# Nanobody mutations against a PPOX class oxidoreductase

A glutamate on one of the target's helices lies at the heart of this site, where three residues of the starting nanobody (VHH) meet it. The target is a TIGR03618 family F420-dependent PPOX class oxidoreductase from Chloroflexota. All structures and binding effects here come from prediction, not from experiment.

Target sequence: MTTLDDLDGLLGQNNVVVFTTFRRDGMPQQSLVTVGKMDGGLAFTTRSRNAKAYNLARDPRCAIMLVKPDNRGFAVLDGKAEVQGPHNSDAESLRLRLREVYRIAAGKEHPDWDEYDRVMLEQGRVAVLLRPDRIFARNA

Starting nanobody: QVQLVESGGGLVQVGGSLRLSCVVSGSSVSSILLGWYRQAPGKRREMVADIFWSGYTEYAGSVKGRFTISRDNAKKTSYLQMNNVKPEDTGVYYCRLVSFKSYWGQGTQVTVSS

In silico complex, binder last:
Amino acid sequence: MTTLDDLDGLLGQNNVVVFTTFRRDGMPQQSLVTVGKMDGGLAFTTRSRNAKAYNLARDPRCAIMLVKPDNRGFAVLDGKAEVQGPHNSDAESLRLRLREVYRIAAGKEHPDWDEYDRVMLEQGRVAVLLRPDRIFARNA
Amino acid sequence: QVQLVESGGGLVQVGGSLRLSCVVSGSSVSSILLGWYRQAPGKRREMVADIFWSGYTEYAGSVKGRFTISRDNAKKTSYLQMNNVKPEDTGVYYCRLVSFKSYWGQGTQVTVSS
Repeated sequence: MTTLDDLDGLLGQNNVVVFTTFRRDGMPQQSLVTVGKMDGGLAFTTRSRNAKAYNLARDPRCAIMLVKPDNRGFAVLDGKAEVQGPHNSDAESLRLRLREVYRIAAGKEHPDWDEYDRVMLEQGRVAVLLRPDRIFARNA
Repeated sequence: QVQLVESGGGLVQVGGSLRLSCVVSGSSVSSILLGWYRQAPGKRREMVADIFWSGYTEYAGSVKGRFTISRDNAKKTSYLQMNNVKPEDTGVYYCRLVSFKSYWGQGTQVTVSS
């Protein structure tokens, strides 16, 4: 059985991954997101106006697919997203969450946290965390 | 339901050391940050130290080099090691947990005497 920790090598090679949500008609909506490992799952930020954010507000089911750089292996994580935004979080807590997601996904401090905070507010960013219910992997 | 319980406060002489602990209990609330704040009489509550999930730490300028924050995720506990304490370190120390909102402990008194 594959665990999240088993994927550390793959994530270290490439943490830009395919994220899947479901539209109202049931068809998948897919996009690229940059993730970091956080609190037993994978986290990223997205604009609240993006299709994936609307889809998750209606239907929290989602998936992440990680692909090896050589395209010879992959992992798929699925479960329900936890979304943190202005609708369910105070502003200071959301600010700290968005900074921590950046820190983990980028592997470094942001050079100007005040600018980062301003941009996140302008973009209406929310934080998304997927703690997987299942992980399927092949040649990962 | 999340509860934060501080311990380790008390009387300490100038230049001495004291270790505070904060145990987090209750539900599986995702913890981004565990921190310590303090409030002296007549002053606003101020940040003392923060430790993030990533292990990144921040300190107030007045305590940097003297205090150390750490966390034990298995025990859901944060620690504040206070060394070389000064009279201005006197106050009530509060543990803080940040998730979708902040959770606070009841506070523990630290009194620095000459």

Numbering runs sequentially along each chain and follows no antibody scheme. Each trial mutates the running best, initially the starting nanobody.

Trial 1. L33→A + F100→S. Binder L33 in CDR1 grazes target L96, while F100 in CDR3 rests against target E82, V83, Q84, N88 and S89. The pair is predicted to impair binding severely, and no reliable pose emerges. Losing the ring's broad contact is a plausible cause, though neither mutation is tested alone.

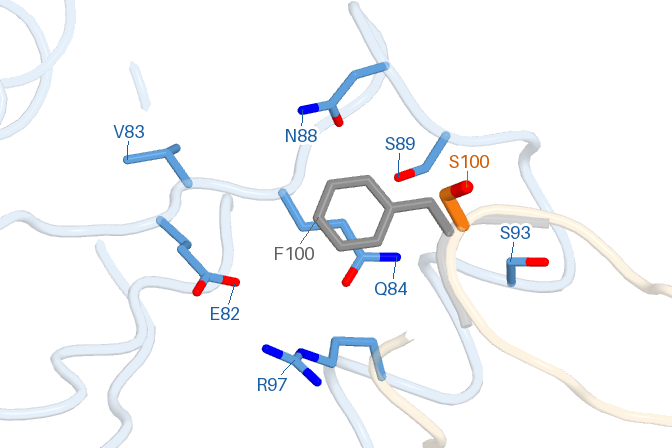
F100→S beside target E82, V83, Q84, N88 and S89, with the old side chain gray, the new one orange and target residues blue. In every panel, a dashed line is a polar contact in that particular model; the text counts only contacts that most of the models share.

Trial 2. S54→M. Binder S54 in CDR2 hydrogen-bonds to target E100, the central glutamate, and touches I104. Methionine is predicted to impair binding greatly. The nanobody cannot be placed with confidence, probably because the longer side chain lacks a hydroxyl for the glutamate and crowds the helix.

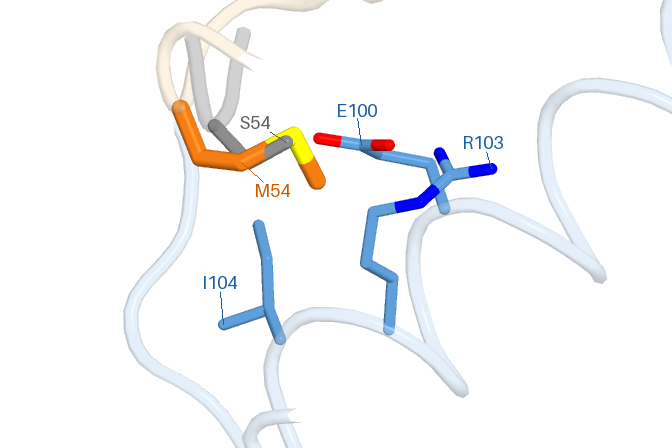
S54→M overlaid on the earlier pose, near target E100, R103 and I104.

Trial 3. F100→R + K101→N. Binder F100 covers the target's strand and loop around Q84 and S89, and neighboring K101 only brushes target D90 and S93. Together the mutations are predicted to impair binding sharply, leaving the pose uncertain. Flexible, charged arginine may be a poor substitute for the ring, but either change could be responsible.

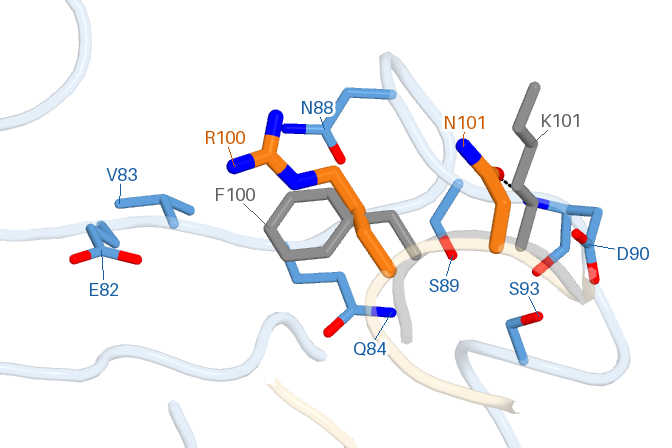
F100→R + K101→N near target E82, Q84, S89, D90 and S93.

Trial 4. I32→W + Y56→F. Binder I32 in CDR1 lies against target L96, R97 and E100, and Y56 in CDR2 against target R103 and E109. A large impairment of binding is predicted, with no dependable pose. Tryptophan may be too bulky against the helix, although the lost tyrosine hydroxyl could also matter.

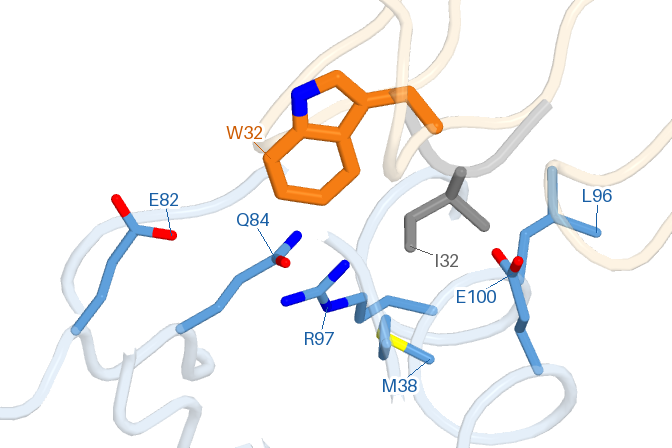
I32→W among target M38, L96, R97 and E100.

Trial 5. K101→S. This CDR3 lysine makes only glancing contact with target D90 and S93. Its replacement is predicted to impair binding heavily, and the pose is unresolved. Such light contacts do not explain the result, though longer-range attraction to the acidic target loop might contribute.

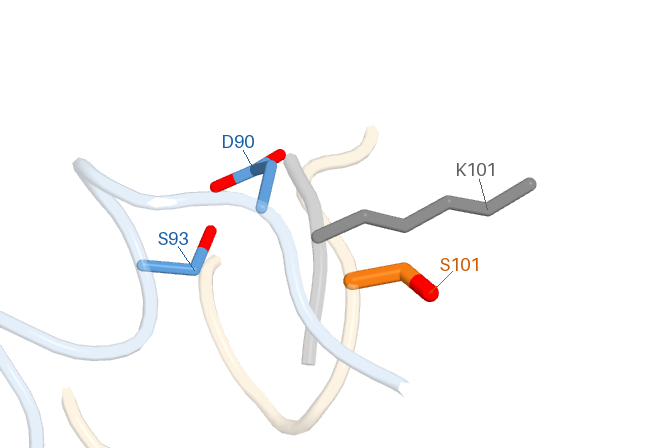
K101→S overlaid on the earlier pose, near target D90 and S93.

Trial 6. T57→I. Binder T57 in CDR2 has no consistent contact with the target. The mutation is predicted to improve binding and joins the running best. Isoleucine makes no lasting contact either, so any benefit is presumably indirect, perhaps through the shape of CDR2.

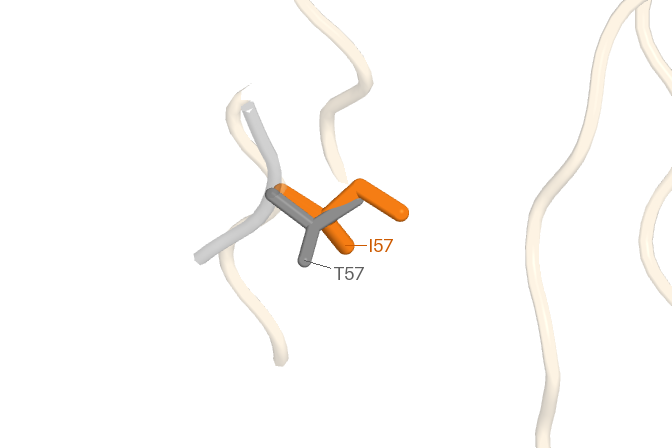
T57→I, with no target residue close enough to draw.

Trial 7. F52→Y + S54→F. In CDR2, F52 sits against target L96 and E100, while S54 hydrogen-bonds to target E100 and touches R103 and I104. This combination is predicted to impair binding severely and yields no credible pose. As in trial 2, a bulky hydrophobic group replaces the serine hydroxyl, which may be enough to explain the loss. The tyrosine's share is unknown.

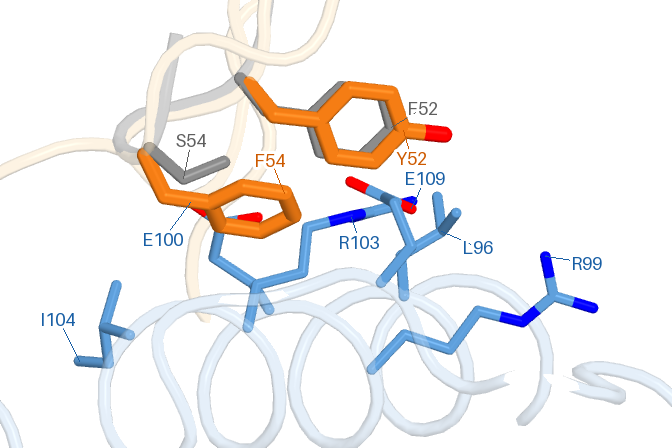
F52→Y + S54→F overlaid on the earlier pose, near target L96, E100, R103 and I104.

Trial 8. V29→P + S31→I. In CDR1, V29 skims target D39 and R131, and S31 has a backbone hydrogen bond with target D39. Binding is predicted to improve, and both mutations are carried forward. Binder P29 lightly touches target E82 and R131, while I31 keeps the backbone bond. Proline and branched isoleucine both restrict the backbone, so they may steady the loop.

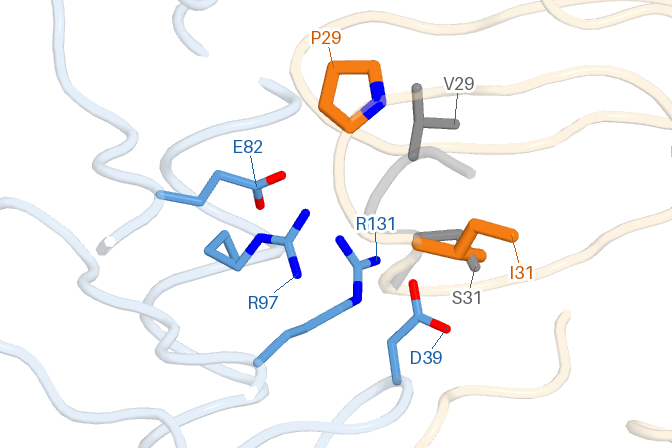
V29→P + S31→I near target D39, E82, R97 and R131.

Trial 9. I31→N. Binder I31 meets the target through its backbone bond with D39. Asparagine is predicted to impair binding, so isoleucine stays. The new residue keeps that bond, leans on target D39 and adds hydrogen bonds to target E82 and R97, and binder W53 gains contact with the helix. However, binder S30 loses its own bonds to E82 and R97, suggesting that asparagine takes over its neighbor's partners in an unfavorable trade.

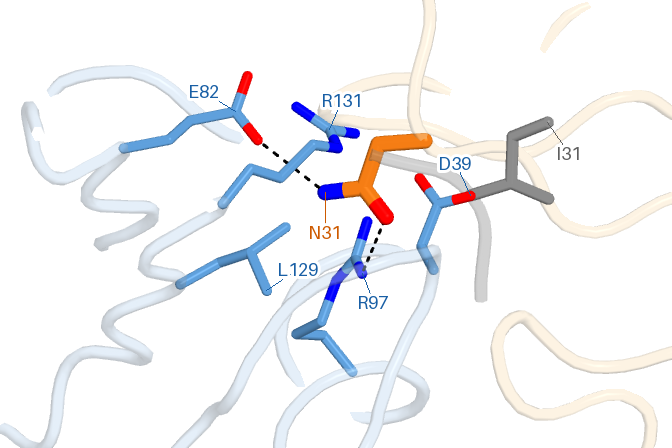
I31→N near target D39, E82 and R97.

Trial 10. I32→T + L33→A. Binder I32 now rests on target L96 and R97, and L33 just reaches target L96. The pair is predicted to improve binding and becomes part of the running best. Binder T32 retains the packing and hydrogen-bonds to target R97, both it and binder W53 pick up target E100, and A33 has no stable contact. A compact polar residue probably suits this charged helix face, though alanine may share the credit.

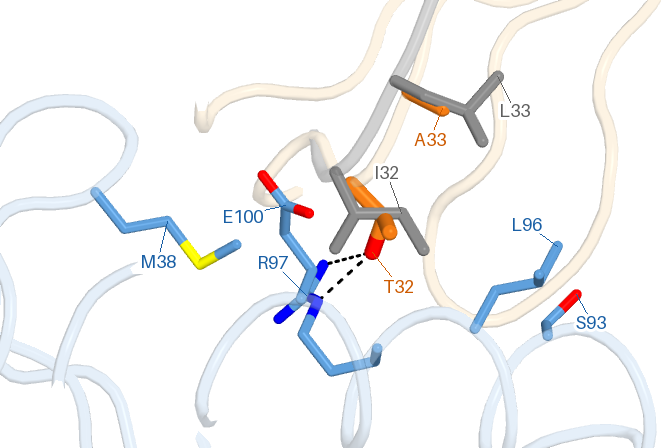
I32→T + L33→A near target L96, R97 and E100.

Trial 11. S99→A. Binder S99 in CDR3 has a backbone hydrogen bond with target Q84. Predicted binding is essentially unchanged, and the running best keeps serine. Alanine forms the same bond, which suggests the hydroxyl is dispensable.

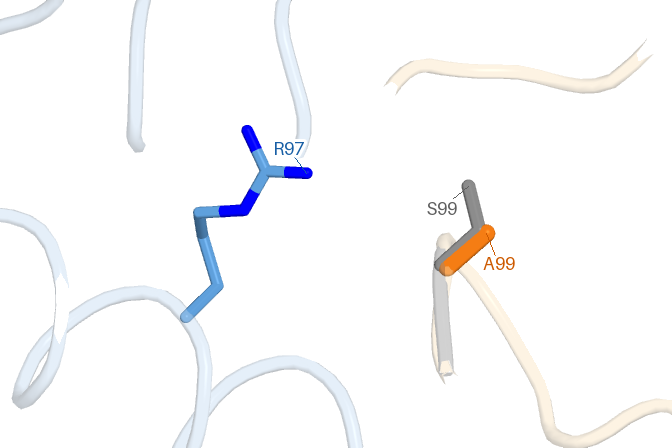
S99→A near target R97.

Trial 12. T32→R + S54→A. Binder T32 and S54 both lie along the helix, hydrogen-bonding to target R97 and E100 respectively. Changing both is predicted to impair binding greatly, and no trustworthy pose remains. Arginine would bring bulk and positive charge beside target R97, and alanine has no hydroxyl to offer target E100. Either could account for the loss.

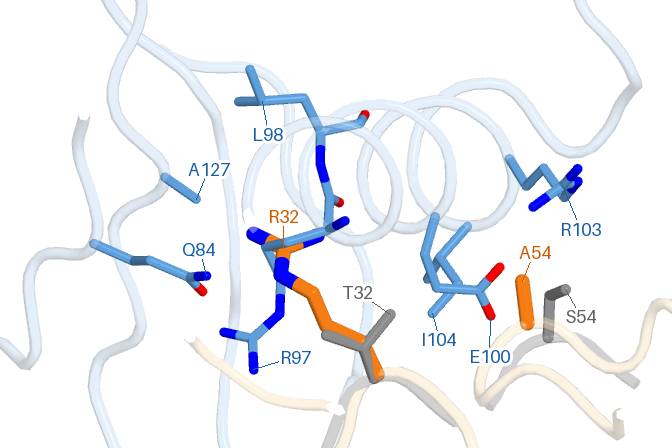
T32→R + S54→A overlaid on the earlier pose, near target R97, E100, R103 and I104.

Trial 13. T32→Q + R96→N. Binder T32 nestles among target L96, R97 and E100, while binder R96 in CDR3 forms a salt bridge with target E92. The prediction is for strongly impaired binding, without a settled pose. Neutral asparagine cannot preserve the salt bridge and glutamine may be too long, but their effects cannot be separated.

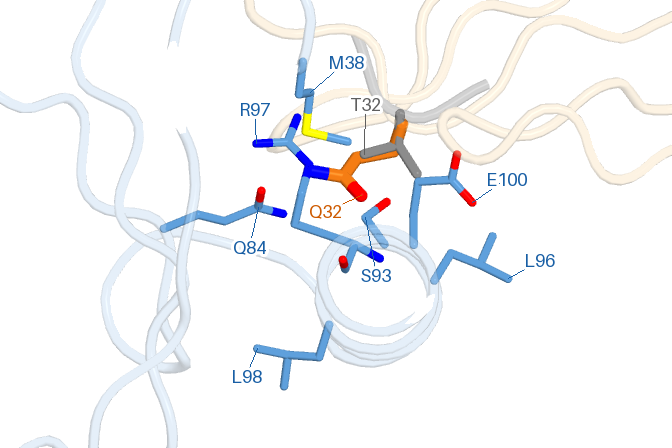
T32→Q overlaid on the earlier pose, near target L96, R97 and E100.

Trial 14. I31→S. This restores the starting residue at the CDR1 position that shares a backbone bond with target D39. The reversal is predicted to impair binding severely. The bond survives, so that contact does not explain the drop. Since isoleucine outperforms both serine and asparagine, its branched hydrophobic side chain may support the loop's shape.

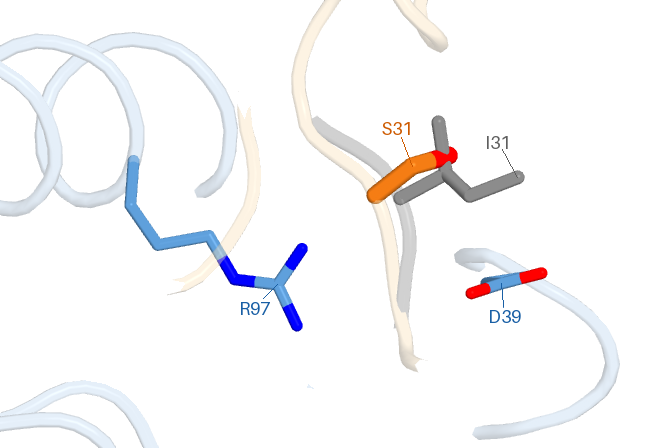
I31→S near target D39 and R97.

Trial 15. F52→H. Binder F52 presses against target L96 and E100. Histidine is predicted to impair binding by a wide margin, and the nanobody's placement becomes uncertain. A smaller, more polar ring is likely a poorer match for the leucine and the glutamate's carbon chain.

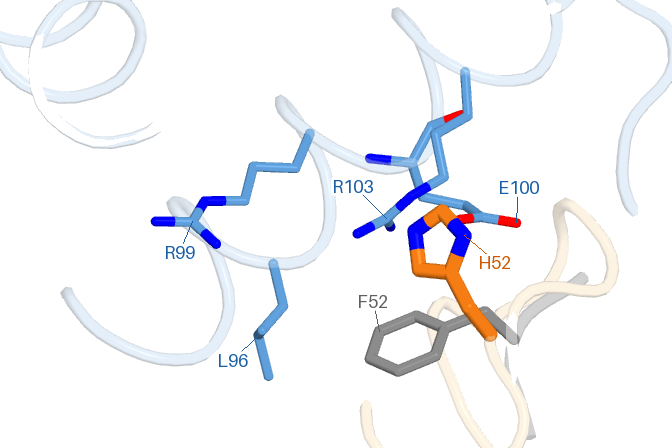
F52→H overlaid on the earlier pose, near target L96 and E100.

The overall best design comes from trial 10 and carries V29→P + S31→I + I32→T + L33→A + T57→I. Together these are predicted to improve binding greatly over the start, with a confidently modelled interface.

Final nanobody: QVQLVESGGGLVQVGGSLRLSCVVSGSSPSITALGWYRQAPGKRREMVADIFWSGYIEYAGSVKGRFTISRDNAKKTSYLQMNNVKPEDTGVYYCRLVSFKSYWGQGTQVTVSS

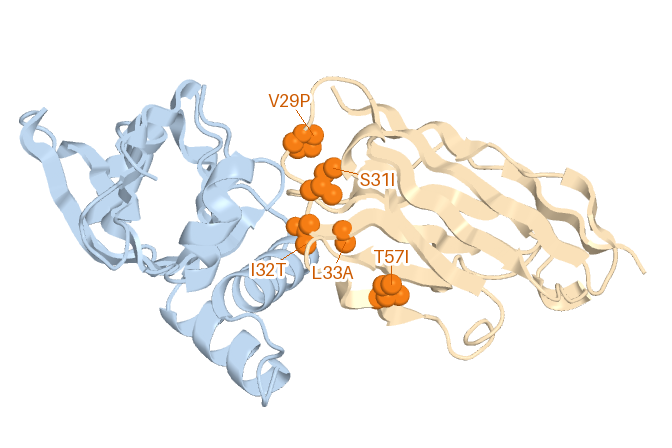
The final complex, with the target pale blue, the binder pale orange and side chains that differ from the start as orange spheres.

## What this target wants from a binder

Along the target helix bearing L96, R97 and E100, the predictions favor small hydroxyl residues at binder positions 32 and 54 and a nonpolar ring at 52. Threonine 32 is tested only together with alanine 33. Binder W53 spans target M38, D39, E100 and I104, and binder S30 bonds to target E82 and R97, though neither is ever mutated.

In CDR3, the favored design keeps aromatic F100 on the target's strand and loop, and positive R96 opposite target E92, both judged only from paired mutations. Binder position 99 accepts serine or alanine. The predictions also prefer isoleucine at binder positions 31 and 57 and lysine at 101, despite little direct side-chain contact.

They argue against bulky replacements at binder 54 and probably 32, a more polar ring at 52, and small polar residues at 31, even one that adds hydrogen bonds.